The target is an ASCH domain-containing protein from Bacteroidota.

Target sequence: MQKLEFSTNWNNKLDCKCFTTIRIYNPTKHFNGNKFEVFLQKKYKTKVEVLSVGVIKIKDLTDYICYLDTGYSKLETIEILYKMYPRIDFKNQHLTILLLKKIEPPKPKQETLFN

Starting minibinder sequence: MSLREKAEEILKIFVEENKKDGLSSEEIIEQFKTFLASGPARLLGVESAESFVLSFLRYVGLVESKEEVEEIREILEELFRKYVEEEKNN

Modelled complex:
Amino acid sequence: MQKLEFSTNWNNKLDCKCFTTIRIYNPTKHFNGNKFEVFLQKKYKTKVEVLSVGVIKIKDLTDYICYLDTGYSKLETIEILYKMYPRIDFKNQHLTILLLKKIEPPKPKQETLFN
Amino acid sequence: MSLREKAEEILKIFVEENKKDGLSSEEIIEQFKTFLASGPARLLGVESAESFVLSFLRYVGLVESKEEVEEIREILEELFRKYVEEEKNN
Repeated sequence: MQKLEFSTNWNNKLDCKCFTTIRIYNPTKHFNGNKFEVFLQKKYKTKVEVLSVGVIKIKDLTDYICYLDTGYSKLETIEILYKMYPRIDFKNQHLTILLLKKIEPPKPKQETLFN
Repeated sequence: MSLREKAEEILKIFVEENKKDGLSSEEIIEQFKTFLASGPARLLGVESAESFVLSFLRYVGLVESKEEVEEIREILEELFRKYVEEEKNN
């Protein structure tokens, strides 16, 4: 099973049942139904399945997507991408937005004491 | 480049890229089966309704008409079945 590495838990999204990630376009890996083991700072966190794939250019990012993905605006997220990939020509490079869902057995919820 | 040659290139690149990531032949077969069954997707209002076959053709720099994409997909299914048979015999 392929690995999906995260250096930072941007916006605490890895704690959610579903979350997004922005990656360099790679159709050999980024397609509906593909599965990944998620690692945060080299620590295994969870297993996910791709629900949906968007193929875009950097100019098509929106504040909406960026606030959900990174917790930052479009402009701030673009600066992060430039720092992460300083050799990429983003004008001509496609990006992939993956919508991911955790693949875990249901966990019993403990009822609260505040009924 | 013929439609069959384009389908052959897709299969070749898919296998090579996943072997570089350390996937076994069995894992690649299951992943490619999932790829073939995957459809166009739409994410958060961002248009991504393209066939994954068309996305792959763009990735390798081979762009054809949308009508021919379905013919390439059919050839790709044939090539994949042959690939699975060859891997079983090795």

Every structure and outcome here is a computed prediction, with no laboratory measurement behind it.

## Trial 1

Q: The binder's Phe52, in helix 3, rests against target Phe31, Asn32 and Val53. Does asparagine in place of Phe52 weaken predicted binding?

A: No, it greatly strengthens it, and this variant becomes the working design, on which further swaps are made. In a shifted pose, Asn52 touches target Phe31 and hydrogen-bonds to both the backbone and side chain of target Asn32. These bonds, impossible for a phenyl ring, probably explain the gain.

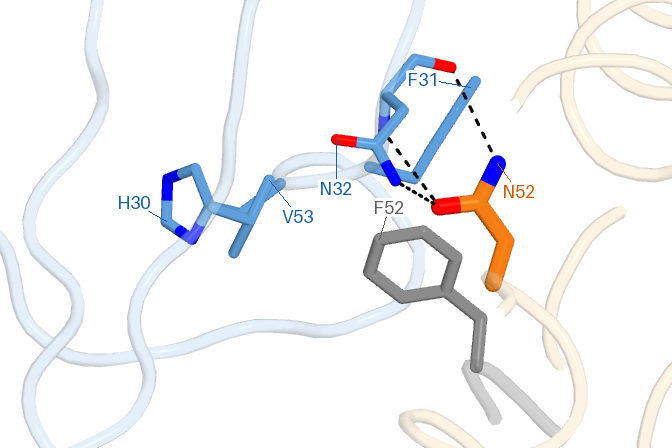
Asparagine (orange) in place of Phe52 (gray), with target His30, Phe31, Asn32 and Val53 in blue. Dashes in these pictures mark polar contacts in a single prediction; only those that persist from model to model count as bonds in the text.

## Trial 2

Q: Binder Ile13 grazes target Thr28, Phe14 meets target Thr28 and Phe31, and Tyr59 meets target Tyr25 and Pro27. With threonine in place of Ile13, aspartate in place of Phe14 and valine in place of Tyr59, is predicted binding tighter or looser?

A: Much looser, and no reliable pose emerges. Losing two aromatic contacts is a plausible cause, though the swaps cannot be separated.

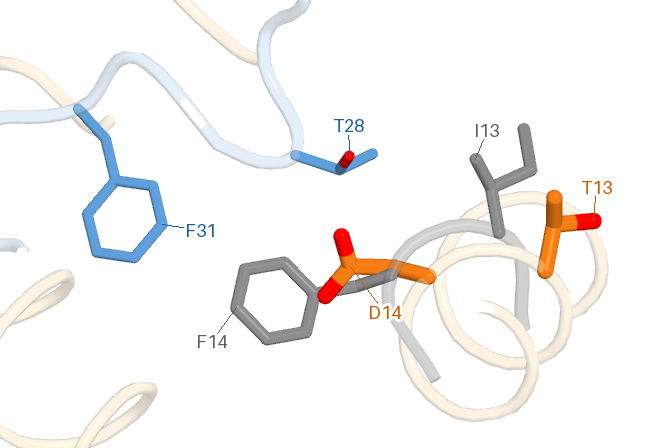
Aspartate at 14 and threonine at 13, overlaid on the earlier pose beside target Thr28 and Phe31.

## Trial 3

Q: Binder Gln31, in helix 2, hydrogen-bonds to target Asn34. What is the predicted binding outcome of tyrosine in place of Gln31?

A: A large reduction. The binder cannot be placed with confidence, perhaps because the ring is too bulky here.

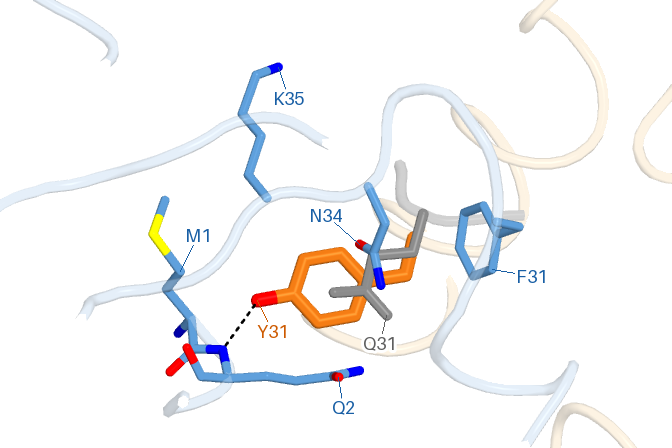
Tyrosine in place of Gln31, near target Gln2, Phe31 and Asn34.

## Trial 4

Q: Binder Gln31 hydrogen-bonds to target Asn34, and Asn52 to target Asn32. With serine in place of Gln31 and histidine in place of Asn52, does predicted binding go down?

A: No, it goes up, and both swaps join the working design. Ser31 only brushes the target, while His52 touches target Phe31 and Val53 and keeps the bond to the target's Asn32 backbone. The pose shifts, adding a backbone hydrogen bond between binder Arg42 and target Val53. That may help, but neither swap can be credited alone.

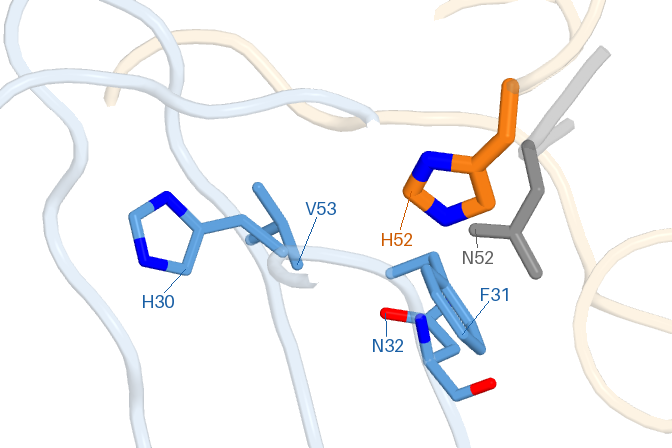
Histidine in place of Asn52, near target Phe31, Asn32 and Val53.

## Trial 5

Q: Binder Ala41 grazes target Val53, Arg42 bonds to its backbone, and His52 contacts target Phe31, Asn32 and Val53. Are isoleucine in place of Ala41, valine in place of Arg42 and tryptophan in place of His52 a predicted gain or loss?

A: Seemingly a large loss. Ile41 touches target Val53 and Val42 makes backbone bonds to target Val53 and Val55, but Trp52 finds no stable contact. The added loop contacts apparently cannot offset those lost at 52.

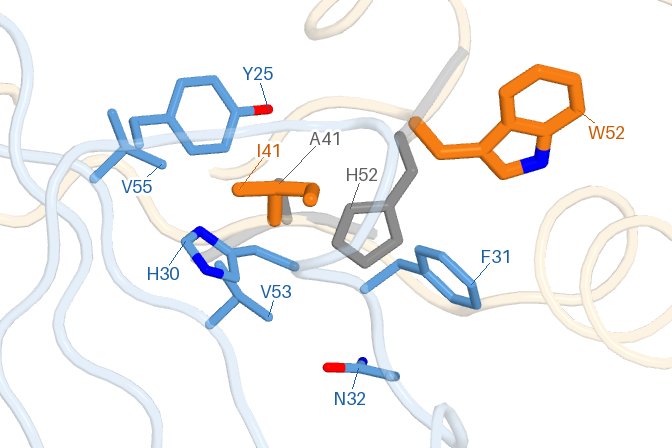
Tryptophan at 52 and isoleucine at 41, near target Phe31, Asn32, Val53 and Val55.

## Trial 6

Q: Binder Leu44 lies against target Ile56 and Ile97, and Phe56 against target Pro27 and Thr28. Is the binder improved by phenylalanine in place of Leu44 and tyrosine in place of Phe56?

A: It appears not; predicted binding worsens sharply. Tyr56 keeps the same partners, but Phe44 trades its packing for a backbone bond to target Val55, and binder Glu17 and Asn18 lose contacts with target Thr28. Either loss could contribute.

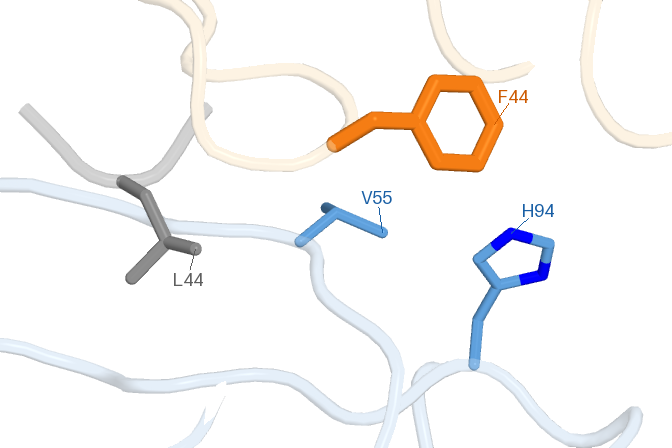
Phenylalanine in place of Leu44, near target Val55 and His94, with the old binder overlaid on the new pose.

## Trial 7

Q: Binder Asn18, in helix 1, hydrogen-bonds to target Gln2 and the backbone of target Thr28. Does glutamine in place of Asn18 weaken predicted binding?

A: Yes, it does. Gln18 makes both bonds too, so the contacts do not explain the drop. Its longer side chain may cost more to hold still.

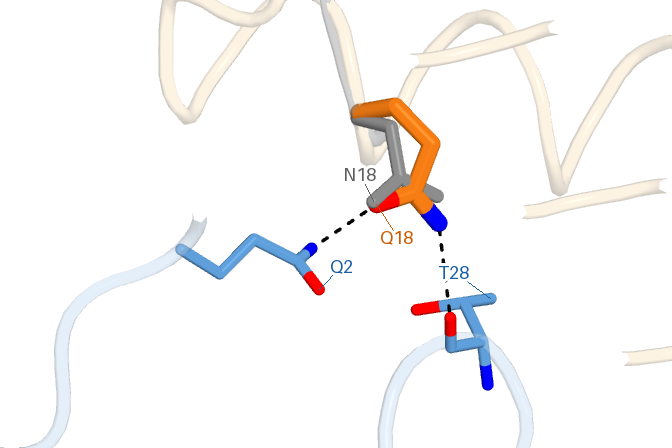
Glutamine in place of Asn18, near target Gln2 and Thr28.

## Trial 8

Q: Binder Thr34 sits against target Phe31 and Gly33, and Gly39 skims target Asn32. With methionine in place of Thr34 and glutamine in place of Gly39, is predicted binding tighter or looser?

A: Much looser. Met34 keeps the same neighbours and Gln39 gains a backbone hydrogen bond with target Asn32, but binder Arg42 and His52 lose their bonds to the target backbone. The larger side chains may disturb the fit nearby.

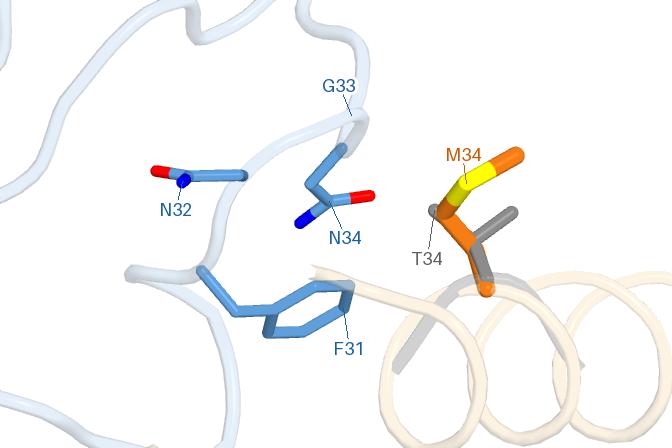
Methionine in place of Thr34, near target Phe31, Asn32 and Gly33.

## Trial 9

Q: Binder Asn18 bridges target Gln2 and Thr28. What is the predicted binding outcome of valine in place of Asn18?

A: A large reduction, with no dependable pose. The likely reason is that valine's side chain cannot form hydrogen bonds.

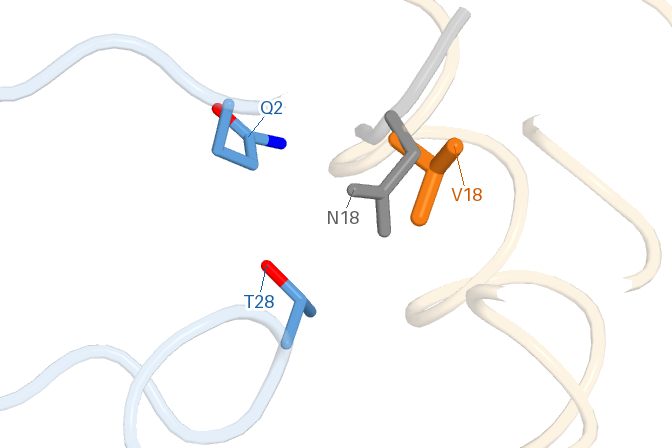
Valine in place of Asn18, overlaid on the earlier pose beside target Gln2 and Thr28.

## Trial 10

Q: Binder Phe14 and Thr34 both touch target Phe31, while Asn18 bonds to target Gln2 and Thr28. With isoleucine in place of Phe14, valine in place of Asn18 and glutamate in place of Thr34, does predicted binding go down?

A: Yes, steeply, and the pose is uncertain. Val18 is damaging by itself, so the effect of the other two swaps is unknown.

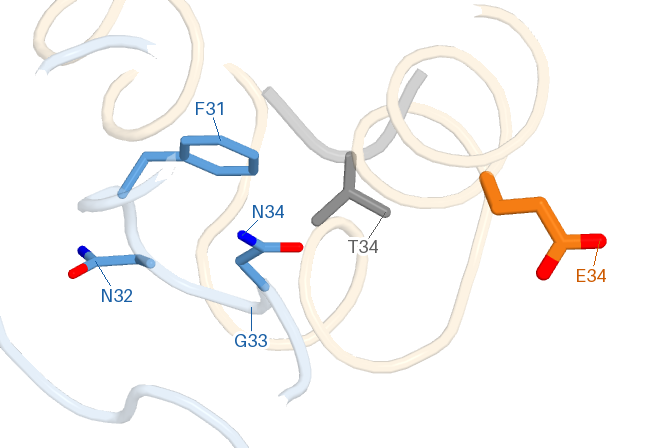
Glutamate in place of Thr34, overlaid on the earlier pose beside target Phe31 and Gly33.

## Trial 11

Q: Binder Ile13 grazes target Thr28, and Asn18 bonds to target Gln2 and Thr28. Are asparagine in place of Ile13 and glutamine in place of Asn18 a predicted gain or loss?

A: Seemingly a large loss. Gln18 keeps both bonds, but Asn13 has no lasting contact, and binder His52 lets go of target Asn32 and Val53. The drop exceeds that for Gln18 alone, suggesting that Asn13, a poorer helix former, adds harm.

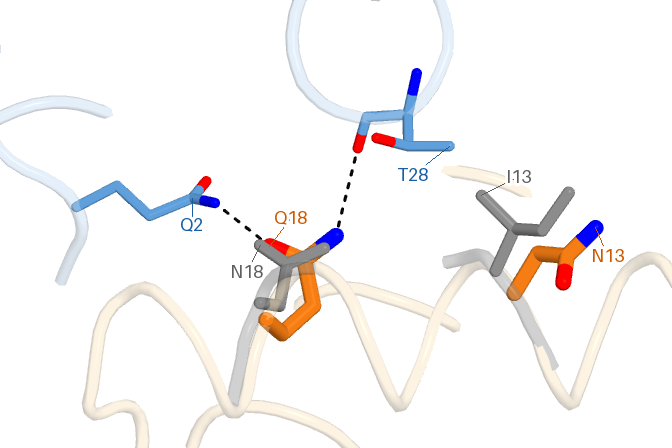
Glutamine at 18 and asparagine at 13, near target Gln2 and Thr28.

## Trial 12

Q: Leu43, in a binder loop, leans on target Val55. Is the binder improved by lysine in place of Leu43?

A: It appears not; predicted binding worsens. Lys43 still reaches target Val55, while binder Asp21 loses touch with target Gln2. A charge may be less suited than leucine to this nonpolar spot.

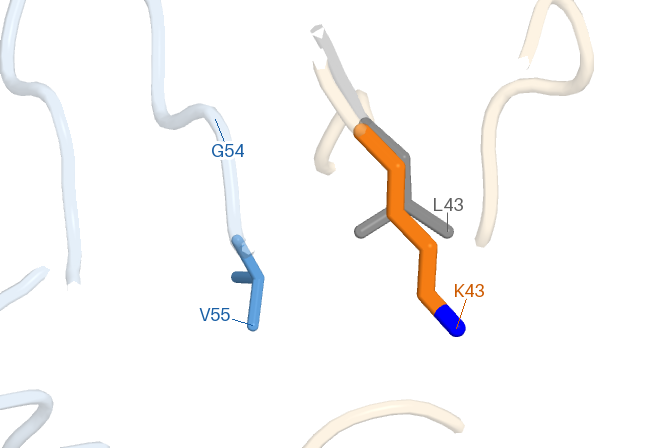
Lysine in place of Leu43, near target Gly54 and Val55.

## Trial 13

Q: Binder Glu17 touches target Thr28, Ser38 touches target Asn32, and His52 contacts target Phe31, Asn32 and Val53. Do histidine in place of Glu17, asparagine in place of Ser38 and lysine in place of His52 weaken predicted binding?

A: Yes, greatly. No trustworthy pose remains, so contacts cannot show which swap is responsible.

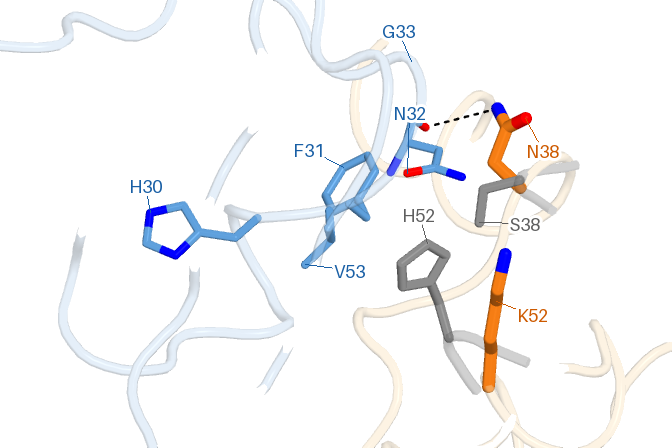
Lysine at 52 and asparagine at 38, near target Phe31, Asn32 and Val53.

## Trial 14

Q: Binder Phe14 meets target Thr28 and Phe31, Leu23 meets target Gln2, and His52 meets target Phe31, Asn32 and Val53. With isoleucine in place of Phe14, methionine in place of Leu23 and asparagine in place of His52, is predicted binding tighter or looser?

A: Much looser, without a settled pose. Since Asn52 does well in trial 1, suspicion falls on the other swaps, especially the loss of the ring at 14.

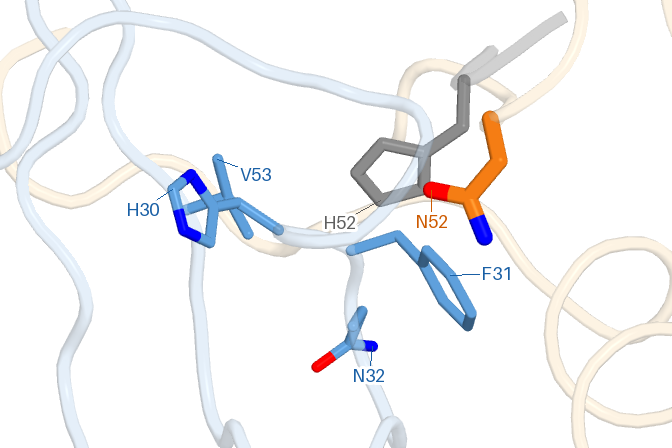
Asparagine in place of His52, near target Phe31, Asn32 and Val53.

## Trial 15

Q: Binder Phe35, in helix 2, presses against target Phe31. What is the predicted binding outcome of valine in place of Phe35?

A: A large reduction, and the binder's placement becomes uncertain. Valine is probably too short to replace the contact between two aromatic residues.

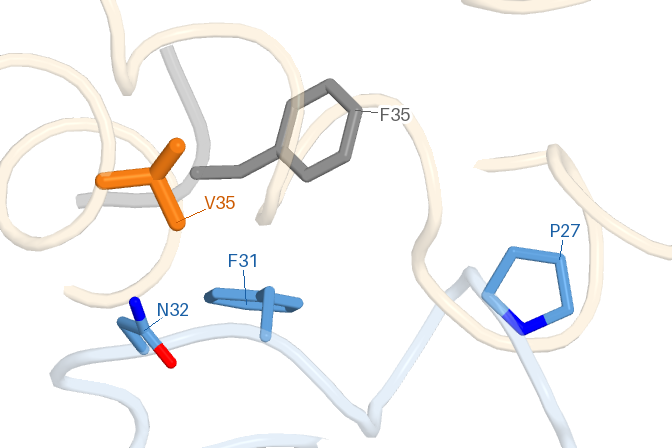
Valine in place of Phe35, overlaid on the earlier pose beside target Pro27, Phe31 and Asn32.

## Trial 16

Q: Binder Glu17 touches target Thr28, His52 contacts target Phe31, Asn32 and Val53, and Val60 has no regular target partner. With aspartate in place of Glu17, asparagine in place of His52 and tyrosine in place of Val60, does predicted binding go down?

A: No, it goes up, and all three swaps join the working design. In a shifted pose, Asp17 hydrogen-bonds to target Asn26 and Thr28, Asn52 bonds to the backbone and side chain of target Asn32, and Tyr60 brushes target Pro27. Together these may outweigh the lost bond between binder Arg42 and target Val53.

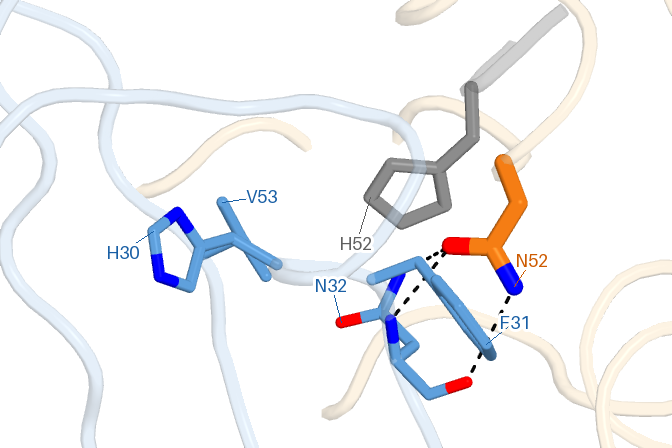
Asparagine in place of His52, beside target His30, Phe31, Asn32 and Val53.

## Trial 17

Q: Binder Gly39 skims target Asn32, and Ser48 skims target Val53. Are leucine in place of Gly39 and isoleucine in place of Ser48 a predicted gain or loss?

A: Seemingly a loss. Leu39 gains a backbone hydrogen bond with target Asn32 and Ile48 touches target Ser52, so the contacts offer no explanation. The loop may need glycine's flexibility.

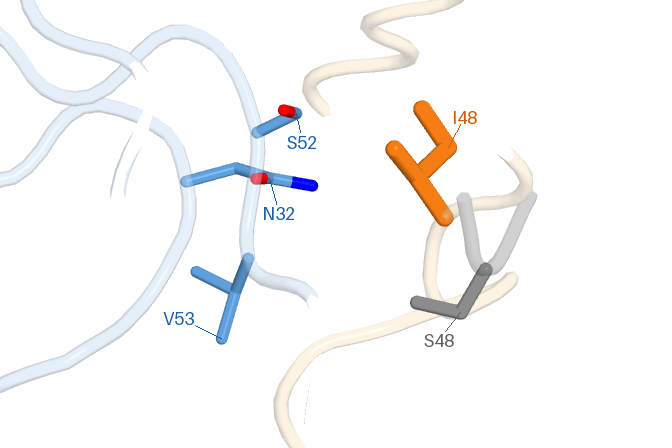
Isoleucine in place of Ser48, near target Asn32, Ser52 and Val53.

## Trial 18

Q: Binder Phe14 lies against target Thr28 and Phe31, and Tyr59 against target Tyr25 and Pro27. Is the binder improved by threonine in place of Phe14 and alanine in place of Tyr59?

A: It appears not; predicted binding worsens greatly. Thr14 hardly reaches target Thr28, Ala59 meets the same partners with a far smaller side chain, and binder Asn52 loses part of its hold on target Asn32. Binder Tyr60 settles on target Pro27 but apparently cannot replace the two missing rings.

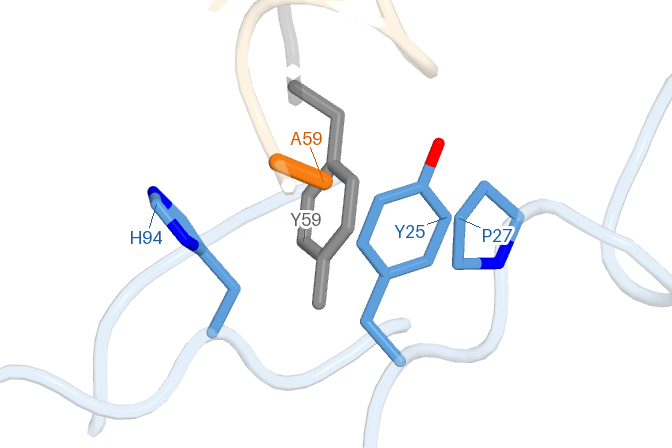
Alanine in place of Tyr59, near target Tyr25, Pro27 and His94.

## Trial 19

Q: Binder Phe35 touches target Phe31, Leu43 touches target Leu51, and Phe56 touches target Pro27 and Thr28. Do glutamine in place of Phe35, phenylalanine in place of Leu43 and tyrosine in place of Phe56 weaken predicted binding?

A: Yes, greatly, leaving no reliable pose. Losing the ring at 35 may be enough, as in trial 15, though the other swaps could contribute.

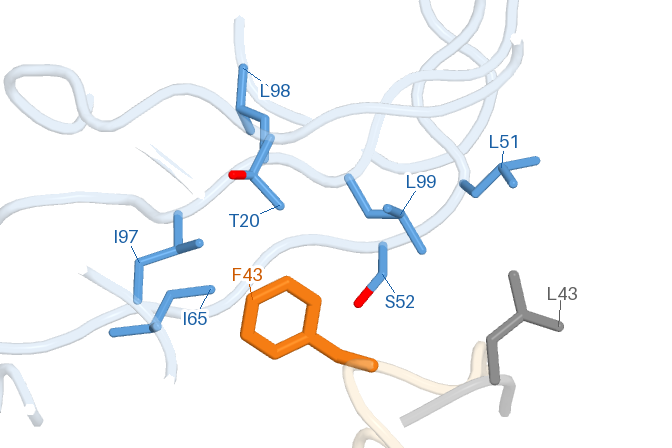
Phenylalanine in place of Leu43, overlaid on the earlier pose beside target Leu51, Ser52 and Ile97.

## The final design

The best design is the one from trial 16, predicted to bind far better than the start. It differs from the start in carrying Asp17, Ser31, Asn52 and Tyr60.

Final sequence: MSLREKAEEILKIFVEDNKKDGLSSEEIIESFKTFLASGPARLLGVESAESNVLSFLRYYGLVESKEEVEEIREILEELFRKYVEEEKNN

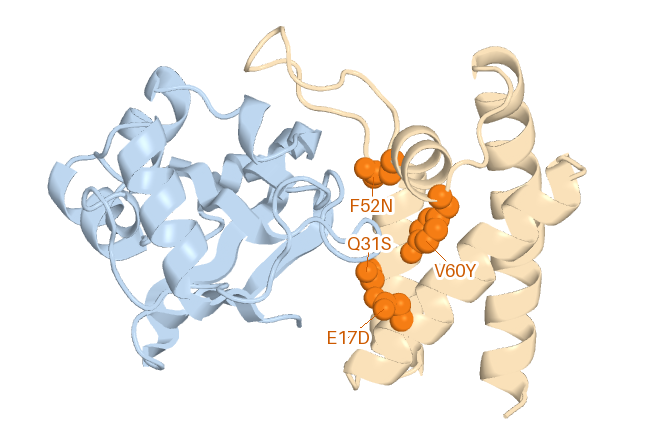
The final complex, with the target pale blue, the binder pale orange and side chains that differ from the start as orange spheres.

## What this target wants

The predictions favor aromatic side chains around the target loop from Tyr25 to Asn32. Binder Phe14 and Phe35 meet target Phe31, while binder Phe56 and Tyr59 meet target Pro27. The evidence is clearest for Phe35, the only one of these swapped alone.

They also favor short polar side chains that hydrogen-bond to the target: Asn52 for target Asn32, Asn18 for target Gln2, and Asp17 for target Asn26 and Thr28. Histidine also serves at 52. At the edges, the best design keeps a salt bridge from Asp21 to target Lys29, and a nonpolar Leu43.

In the binder, the predictions argue against tyrosine at 31, valine at 35, glutamine or valine at 18, lysine at 43 and phenylalanine at 52. Less certainly, since these swaps come in groups, they disfavor shrinking Phe14 or Tyr59, replacing Gly39, or putting tryptophan or lysine at 52.